The target was elongation factor 1-beta from the TACK group of archaea: MPAKVVATVKVLPEGDEVNLNELKEELKRALPSGLEIYRIDDEPIAFGLVALKVHVVMPADFEGGTSSLEDAFSKVKGVGQVEVELVRQVSL

The starting binder was a nanobody of 115 residues: QVQLVESGGGLVQAGGSLRLSCAASGFTVSSNVMAWYRQAPGKEREWVAAIFSGSDYTKYADSVKGRFTISRDNAKNTVYLQMNSLKPEDTAVYYCYVLQSPNYWGQGTQVTVSA

Folding the sequences together gives this model.
Amino acid sequence: MPAKVVATVKVLPEGDEVNLNELKEELKRALPSGLEIYRIDDEPIAFGLVALKVHVVMPADFEGGTSSLEDAFSKVKGVGQVEVELVRQVSL
Amino acid sequence: QVQLVESGGGLVQAGGSLRLSCAASGFTVSSNVMAWYRQAPGKEREWVAAIFSGSDYTKYADSVKGRFTISRDNAKNTVYLQMNSLKPEDTAVYYCYVLQSPNYWGQGTQVTVSA
């Protein structure tokens, strides 16, 4: 089987009025084919801002790598900032 | 490399005004959450104001609401803090901050407000 990685993507809403549950559903819908979200964690940051830590399982050879994922998430309504924090190989 | 360079600090009498600038390089200020923090002698660094990415949404600490305004000029890649009605309690080193992984801080600029 091809090797897999987990990309942890930090998604910041564009303001504190963004409904986080709706944002999570939109991110799931925007996920490129061949990828899987295995967990989304809420991370309180500061100033009332809550980031979504989106943990995505992807093939190590996924076309476009994490850039394709970042691009897809950045187009979701209500997203202000997208940043890949960590990419790690997984033992499955 | 990410760099943040603050300027505009100085000595001012109570009731006066100052505008701080934070010139950024290595990233685009419009695409990142930017903030100002301050640290008075013997105290913890505290958040003052933030401007969000993707919008003009801003937030302020209660202690500065109505007196301070955060803004940005995307053409100059610069964030500002307009400080009006200054009080001696506002005396601190002011730091520019960008929310990334890792976070980055400027070197700080001293603001001193005399009675």

Residues are numbered sequentially along each chain, without an antibody numbering scheme. Every structure and binding outcome described here was computed, and none was measured.

The site combined strands and loops of the target. One loop carried E14, G15 and D16, and another carried F47. The strands supplied nonpolar L12, I45 and L49, along with G80 and polar K10, Q81, E83 and E85.

In the starting complex, the binder's V33, A35, Y37, W47, A50 and K59 surrounded the target's F47. The binder's CDR2 loop lay along target residues E14 to D16 and also reached G80 and Q81, while CDR3 met the strands through L99 and S101. Each candidate carried one change and was compared with the reference, meaning the best design up to that point.

Given S55Y in CDR2, the binder was predicted to bind the target worse than the starting design did. The binder's S55 had made a hydrogen bond to the backbone of the target's E14. With tyrosine there, the complex could not be modelled reliably, so no new contacts could be read. A serine hydroxyl sits close to its own main chain, whereas tyrosine holds its hydroxyl beyond a large ring, probably too far out to make the same bond. The reference was unchanged.

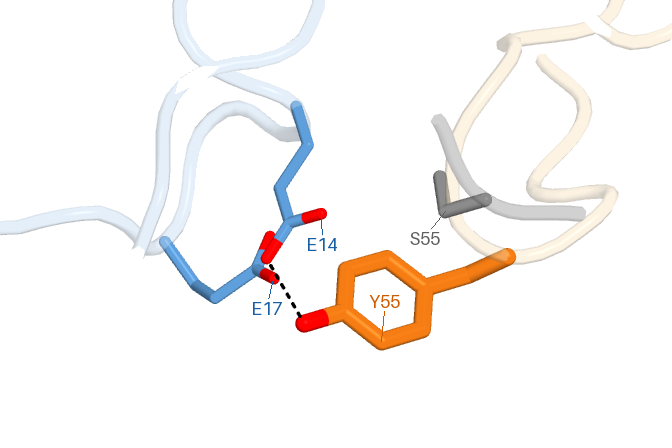
S55Y is shown near target E14 and E17, with the old side chain in gray, the new one in orange and the target's residues in blue. Each close-up shows one of several predicted models, with close polar atoms joined by dashes; a bond that most other predictions lack is treated as absent in the text.

The binder was next altered by L99I in CDR3, and its predicted grip tightened greatly. Like leucine, isoleucine rested against the target's L12 and I45 and made a backbone hydrogen bond to Q81. The differences lay elsewhere. The binder's N32 gained a hydrogen bond and close contact with target Q81, and its V33 reached target L49, although its K59 no longer leaned on target F47.

Isoleucine is an isomer of leucine that branches nearer the backbone. That shape may have steadied CDR3 and let neighbouring CDR1 settle against the target. This candidate became the reference, and L99I was carried forward.

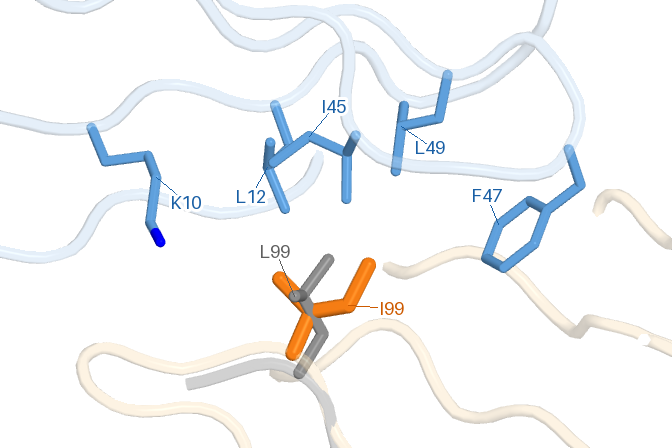
L99I is shown with target K10, L12, I45, F47 and L49.

Following Y57N in CDR2, the target was predicted to be bound far worse than by the reference. The binder's Y57 had covered target G15 and D16 and made a hydrogen bond to D16. Asparagine gave up all of this for a hydrogen bond to target E17, and the binder's A35 lost contact with target F47. Glycine leaves its backbone exposed to a flat ring, and a short amide was apparently a poor substitute for that cover. The change was dropped.

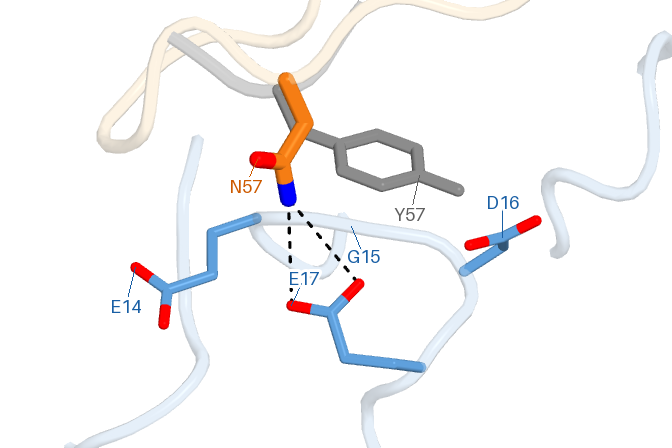
Y57N is shown with target E14, G15, D16 and E17.

The S55T variant formed a complex that was predicted to be less tight than the reference. Threonine still touched the target's E14, but serine's hydrogen bond to that backbone was gone. The binder also lost the contacts of A35 with target F47 and of S53 with target G80. Threonine keeps the hydroxyl, but its extra methyl group may have turned it away from its partner. Together with S55Y, this suggested little room for added bulk, and serine stayed.

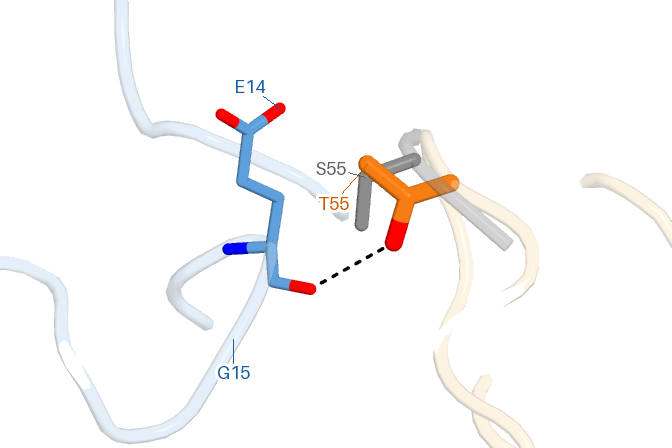
S55T is shown with target E14 and G15.

Introducing F52W in CDR2 brought a decline in predicted binding. Tryptophan touched the same target residues as phenylalanine had in the reference: E14, G15, F47 and L49. Around it, the binder's K59 regained contact with target F47 but lost its snug fit against target D16, and the binder's S53 no longer rested on target G80. The wider double ring may have displaced its neighbours without finding any new partner. It was not kept.

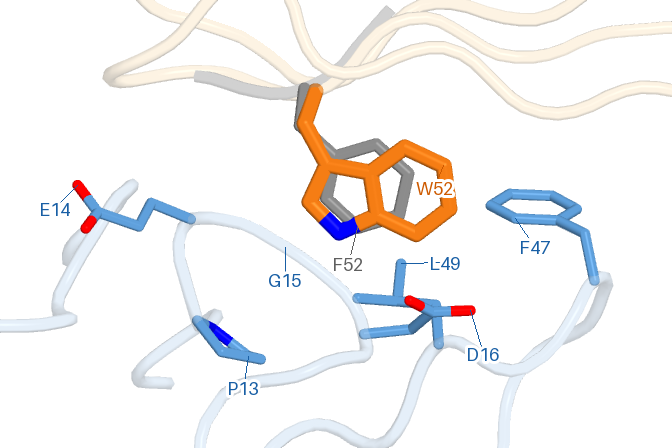
F52W is shown with target P13, E14, G15, D16, F47 and L49.

The candidate carrying A50Y, in CDR2, fell far short of the reference in predicted binding. The binder's A50 had lain directly against the target's F47, and the variant yielded no dependable model of the complex. A small side chain can contribute by leaving room, and tyrosine probably filled the space that the target's ring needed. Alanine was retained.

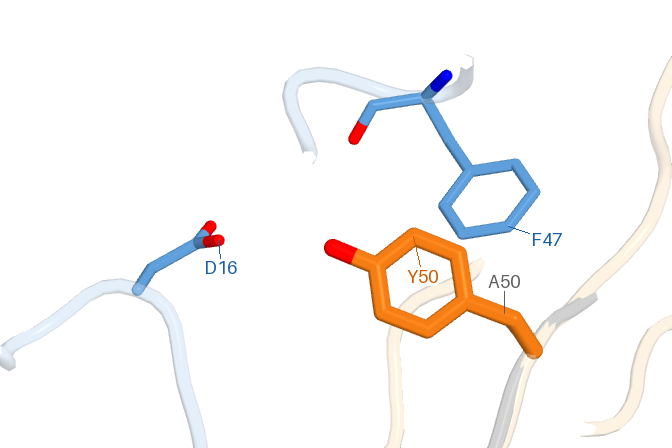
A50Y is shown with target D16 and F47, the variant being laid onto the earlier design's pose.

Given Q100H in CDR3, the binder was expected to bind about as well as the reference. Histidine kept the backbone hydrogen bond to target K10, which does not depend on a particular side chain, but lost glutamine's contact with target E83. The binder's N32 switched its hydrogen bond from target Q81 to E83, and the binder's S53 lost some contact with target G80. These shifts seemed to have little net effect, and the reference kept Q100.

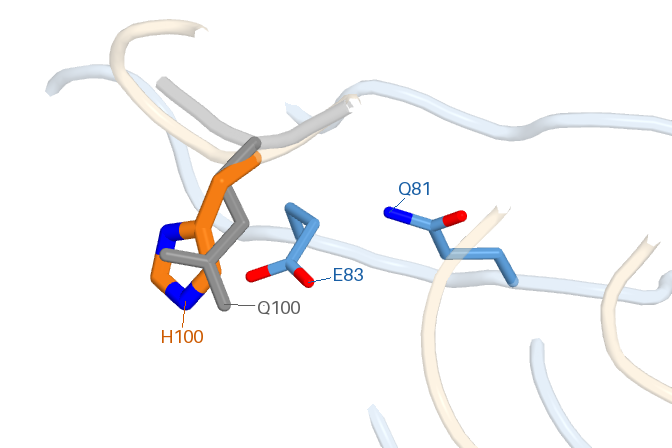
Q100H is shown with target Q81 and E83.

When the binder was altered by G54H in CDR2, its predicted grip loosened. Glycine had only grazed the target's E14 and G80, and histidine found no lasting partner. The binder's A35 and S53 lost their contacts with target F47 and G80, respectively. Glycine permits backbone angles that other residues adopt with difficulty, so its role may have been to shape the loop. The change was set aside.

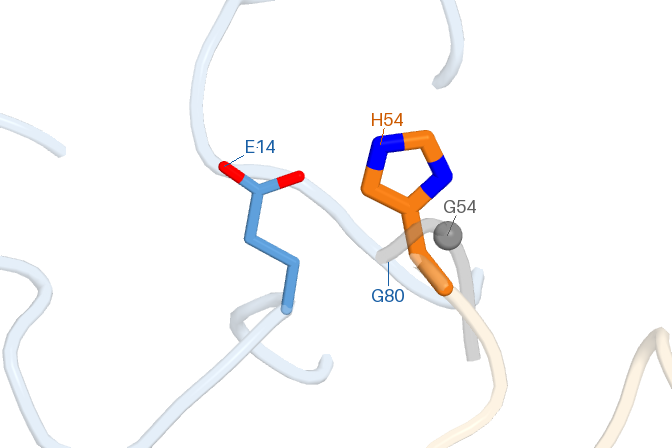
G54H is shown with target E14 and G80.

Following S53H in CDR2, predicted binding was far worse than that of the reference. The binder's S53 had sat against the target's G80 and made a hydrogen bond to its backbone. No trustworthy arrangement emerged for the variant. With the two chains so close, an imidazole ring probably had nowhere to go, and this candidate was discarded.

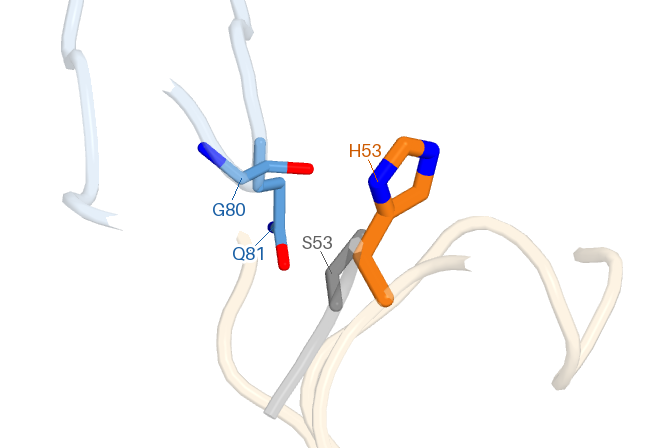
S53H is shown with target G80 and Q81.

The complex with the K59Y variant, changed at the end of CDR2, was predicted to be much less tight than the reference. The binder's K59 had lain against target D16, formed a salt bridge with it and donated a hydrogen bond to the backbone of target F47. The variant's placement was too uncertain to interpret. Lysine's flexible, positively charged side chain had linked two target loops, a job that neutral, rigid tyrosine presumably could not do. Lysine remained.

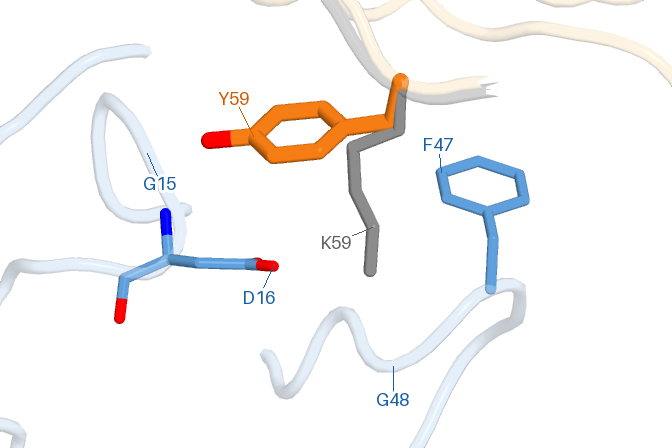
K59Y is shown with target G15, D16, F47 and G48, the variant being laid onto the earlier design's pose.

Introducing N103Y in CDR3 produced a large decline in predicted binding. The binder's N103 had only brushed the target's K10, yet the variant could not be placed on the target with confidence. The contacts did not explain so large an effect, although a disturbance of the CDR3 shape was one possibility. The reference stood.

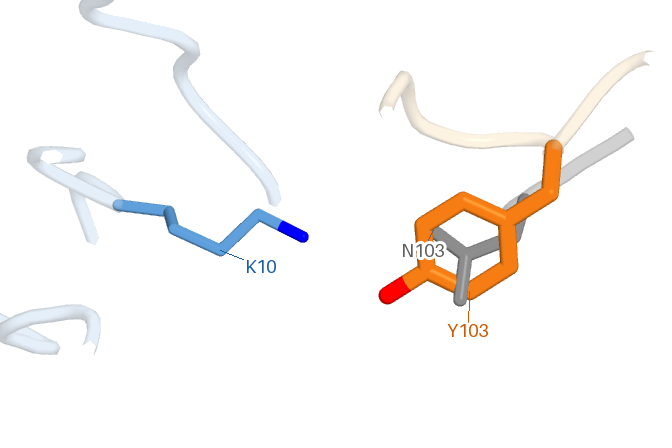
N103Y is shown with target K10.

The candidate carrying Y57H underperformed the reference in predicted binding. Histidine still covered the target's G15, but it lost both the close contact and the hydrogen bond with D16. This setback was smaller than the one with asparagine, which had lost G15 as well. The comparison suggested that a ring over G15 supplied part of tyrosine's value and that reaching D16 supplied more. Y57 was kept.

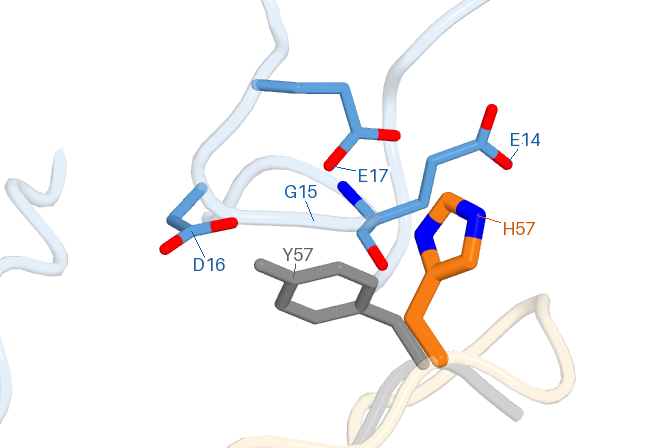
Y57H is shown with target E14, G15, D16 and E17.

Given G54D, the binder was expected to bind far worse than the reference. Aspartate, like histidine, made no steady contact with the target, and the binder's A35 and S53 again lost their contacts with target F47 and G80. This time the hydrogen bond from binder S55 to the backbone of target E14 also disappeared, while binder N103 gained one to target K10. Both replacements were consistent with a loop that needed glycine, and a negative charge near the target's acidic E14 may have added to the cost. Glycine stayed.

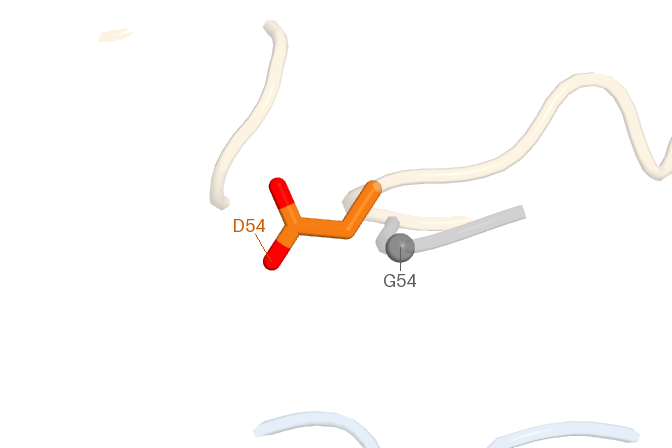
G54D is shown with the old binder laid onto the new pose and no target residue close enough to be drawn.

The binder was then altered by F52I, and its predicted grip loosened sharply. The binder's F52 had spanned target E14, G15, F47 and L49, whereas the isoleucine variant gave no credible model of the complex. Since tryptophan had also fallen short, hydrophobicity alone was evidently insufficient. The position seemed to suit a flat ring of about phenylalanine's width, and the change was rejected.

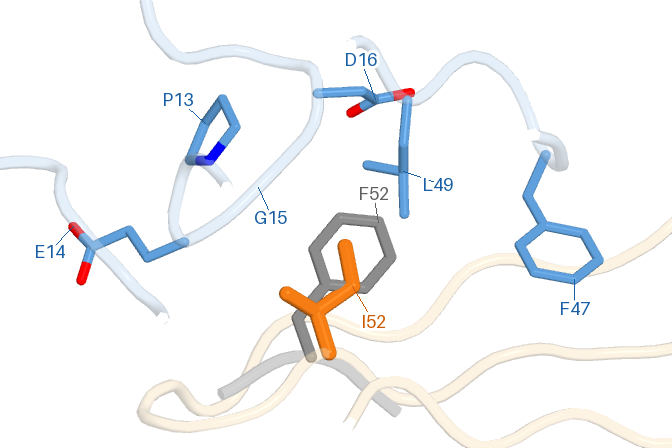
F52I is shown with target P13, E14, G15, D16, F47 and L49.

Following S53A, the target was predicted to be bound better than by the reference. Alanine gave up serine's hydrogen bond to the backbone of target G80, but it stayed against G80 and also touched target Q81. A buried hydroxyl must shed its water, so its hydrogen bond may bring little net benefit. Taken with S53H, the result suggested that a small, close fit mattered more here than polarity. This candidate, carrying L99I and S53A, became the reference.

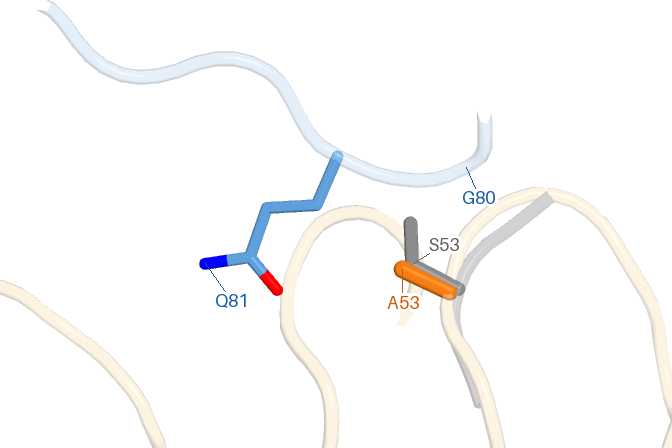
S53A is shown with target G80 and Q81.

The F52Y variant formed a complex that was predicted to be tighter than this new reference. Tyrosine preserved the contacts with target E14, G15, F47 and L49 and added a hydrogen bond to target D16. Unlike tryptophan or isoleucine, it kept phenylalanine's ring shape, and its hydroxyl lay within reach of an acceptor, which plausibly accounted for the gain. The change was carried forward.

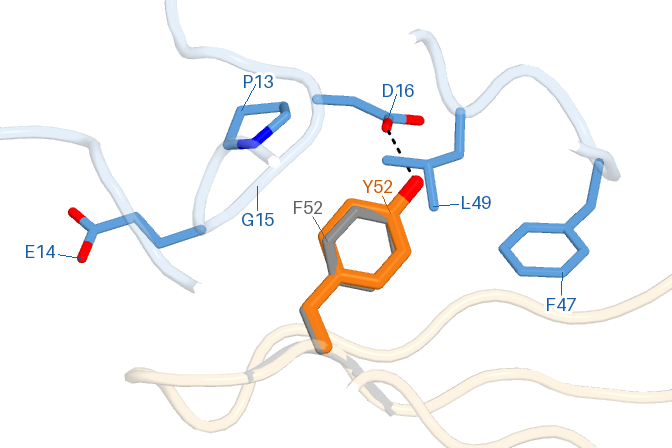
F52Y is shown with target P13, E14, G15, D16, F47 and L49.

The best design overall combined F52Y, S53A and L99I. It had a confidently modelled interface and was predicted to bind far better than the starting nanobody.

Its sequence was: QVQLVESGGGLVQAGGSLRLSCAASGFTVSSNVMAWYRQAPGKEREWVAAIYAGSDYTKYADSVKGRFTISRDNAKNTVYLQMNSLKPEDTAVYYCYVIQSPNYWGQGTQVTVSA

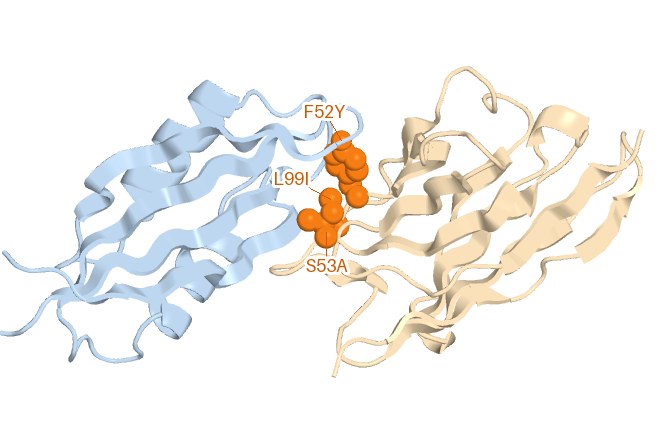
The whole final complex is shown with the target in pale blue, the binder in pale orange and the side chains that differ from the start as orange spheres.

For this target, the predictions favored a pocket for its F47, lined in the final design by the binder's V33, A35, W47, A50 and Y52, with position 50 kept small. Along the target's E14 to D16 loop, they favored tyrosines at binder positions 52 and 57, which offered flat rings to G15 and hydrogen bonds to D16. They also favored lysine at 59 for a salt bridge to the same aspartate. The CDR2 turn did best with small residues: alanine at 53, glycine at 54 and serine at 55.

On the strand side, the predictions preferred isoleucine to leucine at binder position 99, against target I45. The binder's N32 engaged target Q81, and its S101 held target K10, E83 and E85, although neither position was varied. Binder position 100 accepted glutamine or histidine about equally.

The predictions disfavored bulky side chains at binder positions 50, 53 and 55, a wider ring or a branched aliphatic group at 52, and shorter side chains at 57. They also argued against replacing G54 or K59, and against tyrosine at 103. The changes they rewarded were modest ones that largely preserved a side chain's size while refining its shape or polarity.